An exposed phenylalanine sits beside a tyrosine on the β-sheet of our target, ribosomal protein uL18 from Synechococcus, with charged and polar loops nearby. The binder is an antibody Fv, numbered sequentially along each chain. Every verdict on binding here comes from a predicted interface, so structures and outcomes alike are computed, not measured.

Target sequence: MKTSRKITTQRRHRRIRRKVFGTAERPRLAVFRSHRHIYAQVIDDVAQHTLASASTLDRELREKFKETGTATQEAAALVGRSVAERALQMGISRVVFDRGGKLYHGRVQALAEAAREAGLQF

Starting antibody: VH: EVQLVESGAEVKKPGSSVKVSCKASGDSFSNYAYSWVRQAPGQGLEWMGGILLNLGLINYAQKFQGRVTITADESTSTAYMELSSLRSEDTAVYYCARGLITEDLLFMVGGDLDVWGQGTTVTVSS VL: QSALTQPASVSGSLGQSVTISCTGSSSNIGFYGLVSWYQQHPGKAPNLMIYDDKRPSGVSNRFSGSKSGNTASLTISGLQAEDEADYYCSSPDYLAVRVFGGGTKLTVL

Predicted structure:
Amino acid sequence: MKTSRKITTQRRHRRIRRKVFGTAERPRLAVFRSHRHIYAQVIDDVAQHTLASASTLDRELREKFKETGTATQEAAALVGRSVAERALQMGISRVVFDRGGKLYHGRVQALAEAAREAGLQF
Amino acid sequence: EVQLVESGAEVKKPGSSVKVSCKASGDSFSNYAYSWVRQAPGQGLEWMGGILLNLGLINYAQKFQGRVTITADESTSTAYMELSSLRSEDTAVYYCARGLITEDLLFMVGGDLDVWGQGTTVTVSS
Amino acid sequence: QSALTQPASVSGSLGQSVTISCTGSSSNIGFYGLVSWYQQHPGKAPNLMIYDDKRPSGVSNRFSGSKSGNTASLTISGLQAEDEADYYCSSPDYLAVRVFGGGTKLTVL
């Protein structure tokens, strides 16, 4: 029997010490998706500060999402390109990728590949 | 039904720290965002920061960067906010609030705040 | 100075309608098109009244929200005495920081 104390401590340590950790010099590109949306953030985990973001909720990209939908690989690629361009404008070219426990395929892969094509290194 | 219960009122001296707790009752704690919002006497609402547990995201408003620390303990369903180097202008009511999460909702720190704690009054005086 | 601009006060007569405006920018309201509205009575915590033009369970259908470009509006129809309160708009910005308007005091005449 693993005690609830051991499990609780391990969960807190994992949450605090995140397997993928970003810094100001090499921030974390975190990805989250739902059935209808995909969201990307570039995060400095030391400062606990988001440096750039993009998502299928972005109104700036709204017309393109009308053509592609929001739950498609094409939409994910637009999000990946956009977050990469915004990060590069902030002087960030190197990130560590955090797929959030999702498999590297489909929308997550499309986002990552478009971010690389736009100039992010990971 | 979710309720957020905050810790009791605090009186602090300048230069000290305060840590306010926010215990959530009800459904899954780790699937939500939790924000801290303060309100000085006679003033408006001011977002301090938040935590989105299932993505491991923490974000602080720039005004509080370096002085605020937001944490959570999933085993007790409790969020915490600690504010250090207190000054008289930090006198305020400090609210915790849960961010509304749905499939179509924005998955970012600071979501729409659908459940609020009752507020914790922190008074900073010499 | 708040990132979202609201009038300091508005008033309306019992039974009438009022609209409270909230003006932001392309970096907040204009970025996602997401606005929420909160009601706060004196000495109480805020209550969520509107999120993305929807109402939480238990909120009267007299409250409605709308948005266009960088501006959002809260409309309260059939004003009642208990609607007298402070009202705040709120939006995430493009870096996931939540911002609030400065608040509007609604007086019911």

Antibody residues carry a chain label; unlabelled ones belong to the target. At the start, heavy-chain CDR-H3 lies across F32, Y39 and the S34–R36 loop, while CDR-H2 reaches F32 and Q48. Light-chain loops cover the stretch from A52 to R59. Each design is compared with the parent sequence, meaning the best so far.

The first design combines heavy-chain L55H and F107P, and predicted binding is about unchanged. The histidine stays against F32 and adds a backbone hydrogen bond to R18. The proline also keeps F32, trading S34 for Y39. The new contacts bring no net benefit, and neither replacement is kept.

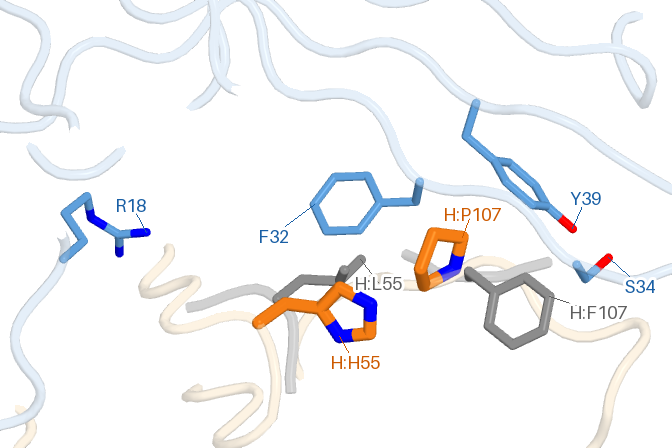
Heavy-chain L55H and F107P near R18, F32, S34 and Y39, with old side chains gray, new ones orange and target residues blue. Dashes in these pictures mark polar contacts in a single prediction; the text counts only contacts that most of the models share.

Heavy-chain I51Q and D104S, together with light-chain I29E and G30E, are disfavored by the calculation. No reliable pose emerges, so only the old contacts offer clues. Serine cannot reproduce the aspartate's salt bridge to R36, a plausible cost, but any of the four replacements could contribute.

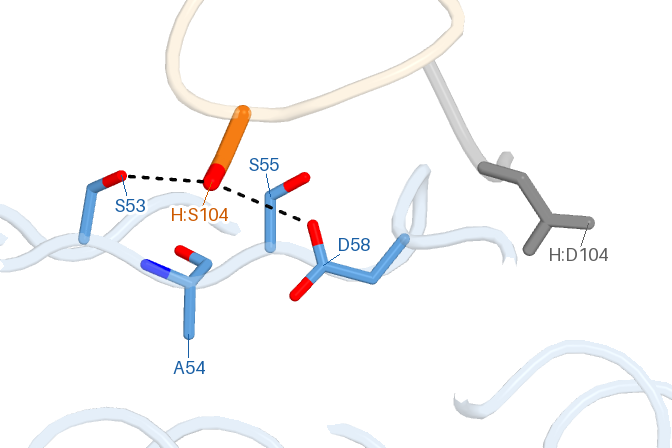
Heavy-chain D104S, with the old binder laid onto the new pose, alongside S53, A54, S55 and D58.

Heavy-chain L55H and D104E with light-chain F31R and A96L are predicted to strengthen binding greatly. Where light-chain F31 rested against D58, arginine forms a salt bridge, and it also hydrogen-bonds to the S53 backbone. The backbone link to R59 survives, though the new positive charge sits near R86.

The longer heavy-chain E104 keeps the R36 salt bridge and reaches L57, while heavy-chain H55 again bonds to R18. Light-chain L96 fills space against Q41 and S53, where alanine made little contact. Better charge pairing and packing may both help, with no single replacement isolated. All four enter the parent sequence.

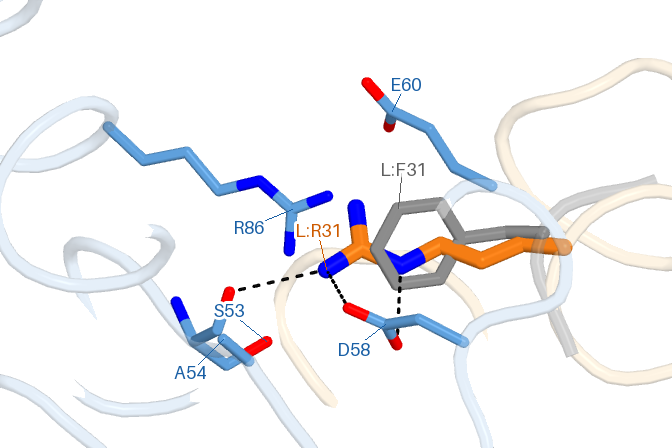
Light-chain F31R among S53, D58 and R86.

With heavy-chain I58T, L106P and F107P plus light-chain L95N, the calculation shows no real preference. Threonine adds a hydrogen bond to Q48, and heavy-chain position 106 moves from S34 to Y39 and L57. Heavy-chain P107 loses R33 but retains F32, Y39 and the backbone bond to Q41 seen in this parent. The asparagine largely lets go of L51. Gains and losses may cancel, and the parent sequence stands.

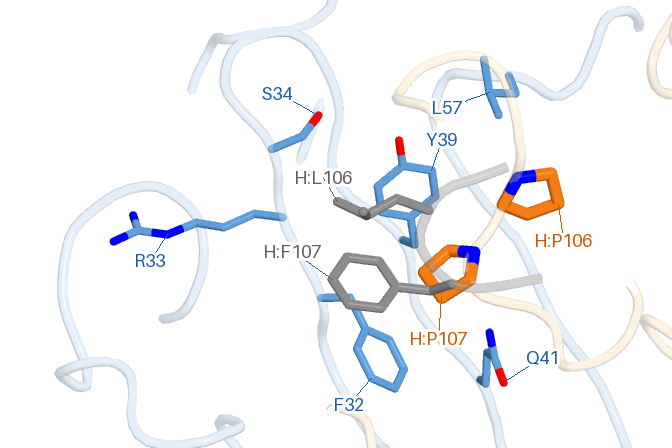
Heavy-chain L106P and F107P beside F32, S34, Y39, Q41 and L57.

The heavy-chain set I58T, L105S, F107P and M108F is predicted to weaken binding. The pose shifts: the new phenylalanine meets F32 and Q41, and the serine's backbone bonds to Y39. However, threonine loses hold of Q48, proline gives up R33 and Q41, and heavy-chain Y60 and E103 lose backbone bonds. The added contacts apparently cannot repay those displaced.

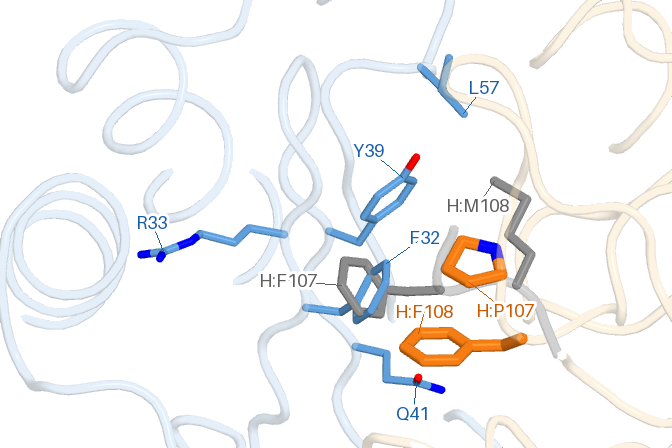
Heavy-chain F107P and M108F with F32, R33, Y39, Q41 and L57.

On its own, heavy-chain L106P is disfavored. Leucine's contact with S34 gives way to proline's with Y39, and heavy-chain E103 loses its hydrogen bonds to both. Proline restricts the backbone, so it may disturb neighbors in the loop.

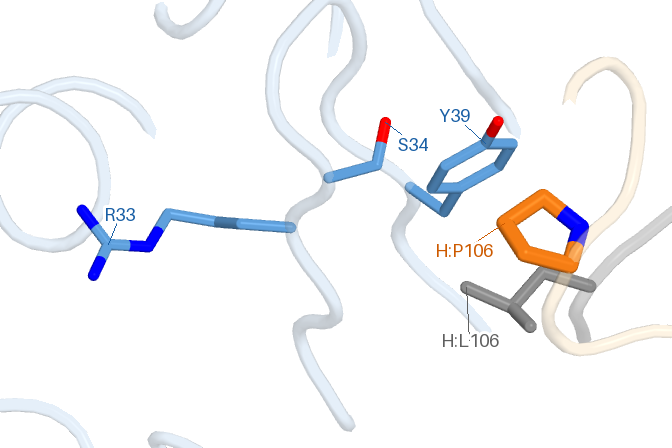
Heavy-chain L106P near R33, S34 and Y39.

Heavy-chain F107P alone probably weakens predicted binding. Proline still touches F32 and Y39, but the R33 contact and the backbone bond to Q41 disappear. Its small ring seems to cover this patch less fully than phenylalanine does.

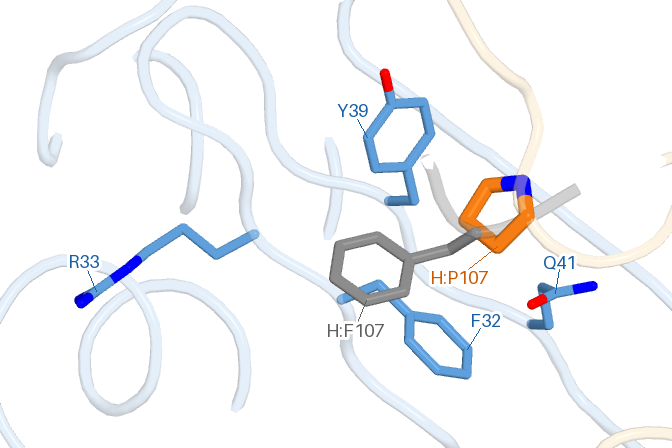
Heavy-chain F107P facing F32, R33, Y39 and Q41.

The calculation disfavors pairing heavy-chain I58T with F107P. Proline incurs the same losses, and threonine here lies against Q48 without hydrogen-bonding to it. Heavy-chain Y60 also exchanges its backbone pairing with Q48 for a different hydrogen bond, which apparently offers no rescue.

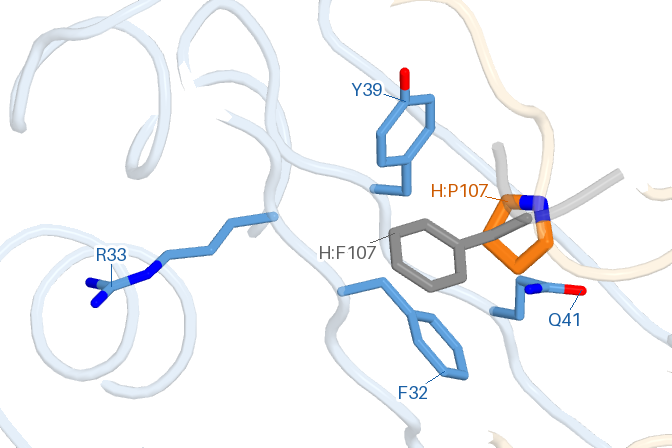
Heavy-chain F107P in the paired design, with F32, R33, Y39 and Q41.

Heavy-chain E103W is predicted to weaken binding. Glutamate hydrogen-bonds to S34 and the backbone of H35 and R36, while its own backbone bonds to Y39. Tryptophan manages only a backbone bond to S34 and packing against R36. This loop seems to suit a compact hydrogen-bond acceptor, a role the bulky indole cannot fill.

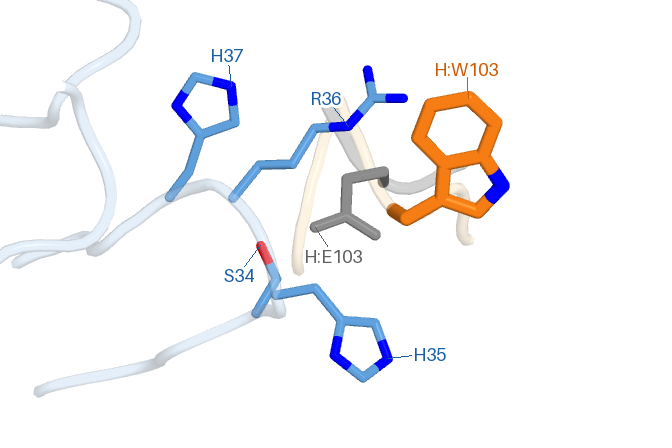
Heavy-chain E103W at S34, H35, R36 and H37.

Heavy-chain N59H with F107S leaves predicted binding much the same, and neither is carried forward. Histidine turns a glancing contact into a hydrogen bond with T50. Serine keeps F32, Y39 and the backbone bond to Q41, and adds a side-chain bond to Q41. Polar contacts may therefore compensate for the missing aromatic ring.

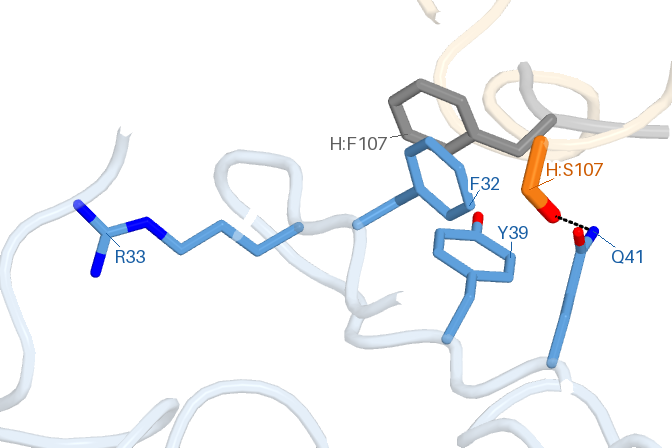
Heavy-chain F107S beside F32, R33, Y39 and Q41.

Light-chain L95N by itself is disfavored by the calculation. Leucine lies against L51, whereas asparagine settles against H49, and heavy-chain E103 loses its bond to Y39. Breaking the hydrophobic leucine pair is a likely cost, perhaps offset when this replacement appeared with others.

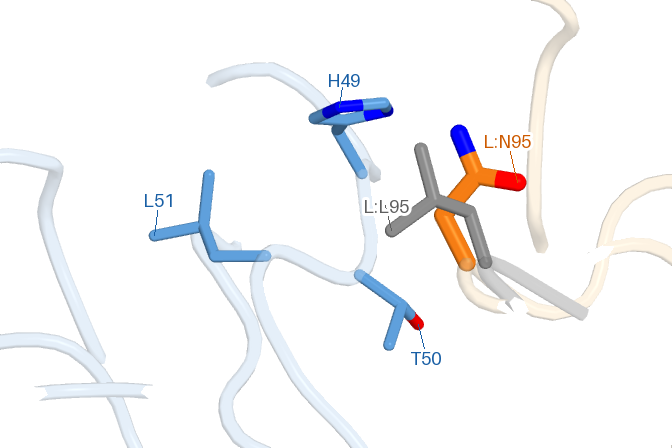
Light-chain L95N near H49, T50 and L51.

A design carrying heavy-chain L106W and light-chain R31H is probably disfavored. Tryptophan spreads from S34 onto F32, R33 and Y39. Histidine, shorter than arginine and mostly neutral, reduces the D58 salt bridge to a hydrogen bond and loses S53. That loss may outweigh the broader packing.

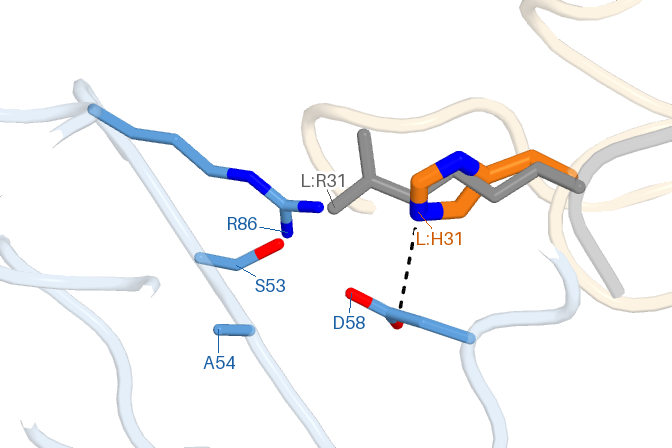
Light-chain R31H with S53, D58 and R86.

Heavy-chain I58H and E103Y plus light-chain G33Y and L96Q are predicted to weaken binding severely. The antibody cannot be placed with confidence. Removing the glutamate's hydrogen-bond network is one suspect, given the tryptophan result, but packing at Q48, Q41 and S53 is also at risk, and a bulky ring replaces a glycine near R59.

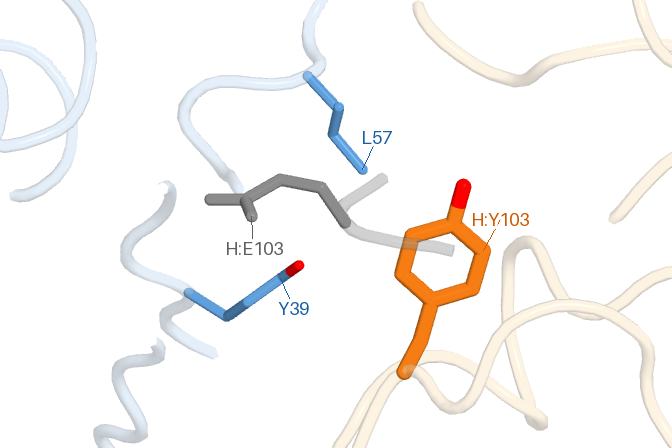
Heavy-chain E103Y, with the old binder laid onto the new pose, alongside Y39 and L57.

Light-chain P92L is favored by the calculation and joins the parent sequence. Neither side chain makes lasting contact with the target. Elsewhere, heavy-chain F107 gains S34 as heavy-chain L106 loses it, heavy-chain M108 meets Y39, and light-chain Y32 hydrogen-bonds to S53. Removing proline may let the loops settle differently, though the contacts reveal no direct cause.

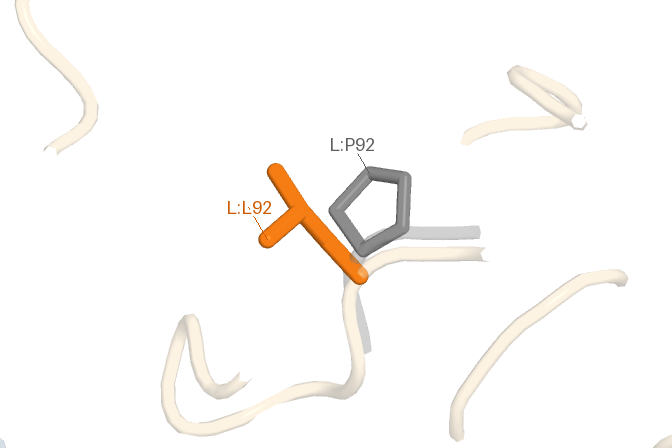
Light-chain P92L, with no target residue close enough to draw.

Heavy-chain N31V and I58N together are predicted to strengthen binding, and both are kept. The pose shifts. The new asparagine preserves isoleucine's packing against Q48 and adds a hydrogen bond, and heavy-chain Y60 gains one there too. An amide is a natural partner for glutamine. Heavy-chain position 31 has no stable contact before or after, but could contribute indirectly.

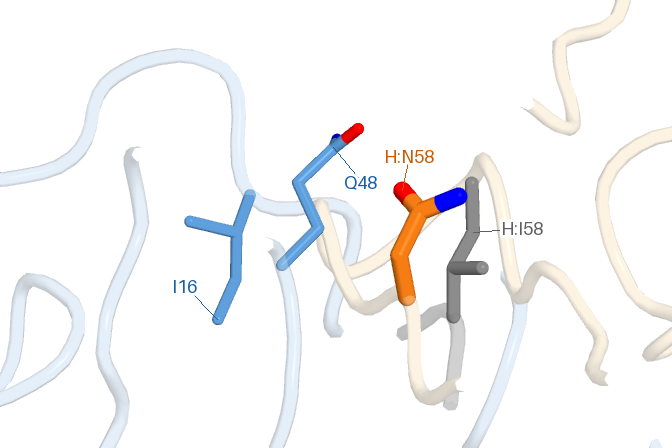
Heavy-chain I58N with I16 and Q48.

The calculation strongly disfavors heavy-chain E104M with light-chain L96T. In this parent, the glutamate rests against L57 and the leucine against Q41 and S53; the new design has no dependable pose. Losing a negative charge against a basic target and shortening a packing side chain could each matter.

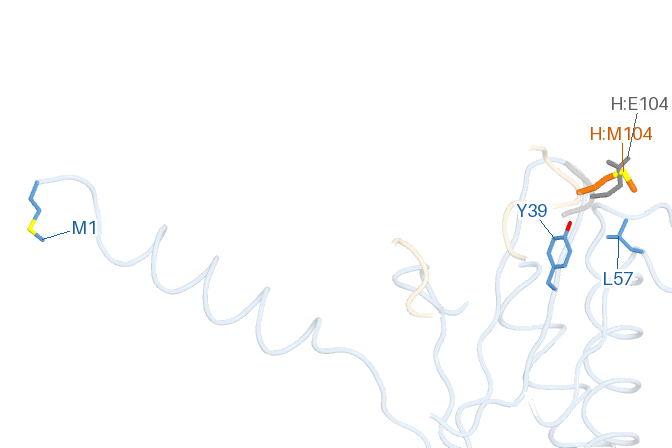
Heavy-chain E104M with M1, Y39 and L57.

The best design overall carries heavy-chain N31V, L55H, I58N and D104E with light-chain F31R, P92L and A96L. It is predicted to bind far more strongly than the starting antibody, and its modelled interface is moderately confident.

Final sequence: VH: EVQLVESGAEVKKPGSSVKVSCKASGDSFSVYAYSWVRQAPGQGLEWMGGILLNHGLNNYAQKFQGRVTITADESTSTAYMELSSLRSEDTAVYYCARGLITEELLFMVGGDLDVWGQGTTVTVSS VL: QSALTQPASVSGSLGQSVTISCTGSSSNIGRYGLVSWYQQHPGKAPNLMIYDDKRPSGVSNRFSGSKSGNTASLTISGLQAEDEADYYCSSLDYLLVRVFGGGTKLTVL

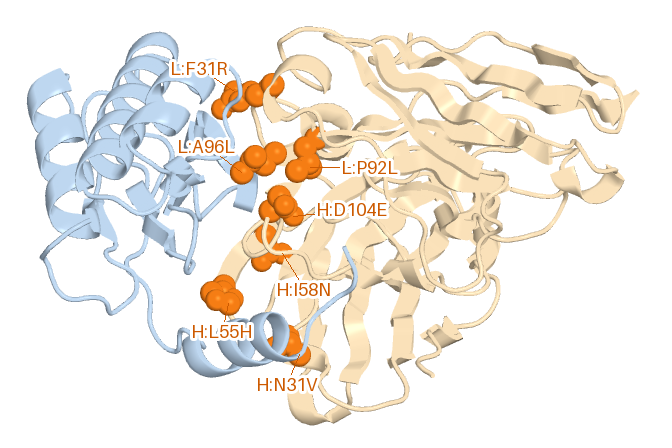
The whole final complex, with the target pale blue, the binder pale orange and the replaced side chains as orange spheres.

For this target, the predictions favor a packed center bordered by well-matched polar groups. Heavy-chain F107 covers F32 and Y39, supported by heavy-chain H55, L57 and M108. Its backbone bond to Q41 seems worth preserving, and serine is tolerated there alongside heavy-chain N59H. The S34–R36 loop prefers glutamate at heavy-chain 103, and L51 prefers leucine at light-chain 95. Away from the target surface, light-chain 92 does better as leucine than as proline.

The favored combinations also place arginine at light-chain 31 for D58, leucine at light-chain 96 for Q41 and S53, glutamate at heavy-chain 104 near L57, and an amide at heavy-chain 58 for Q48. The predictions discourage aromatics at heavy-chain 103 and, less certainly, removing the acid at heavy-chain 104. Prolines at heavy-chain 106 or 107 are best avoided, since designs containing them at most match their parent sequence.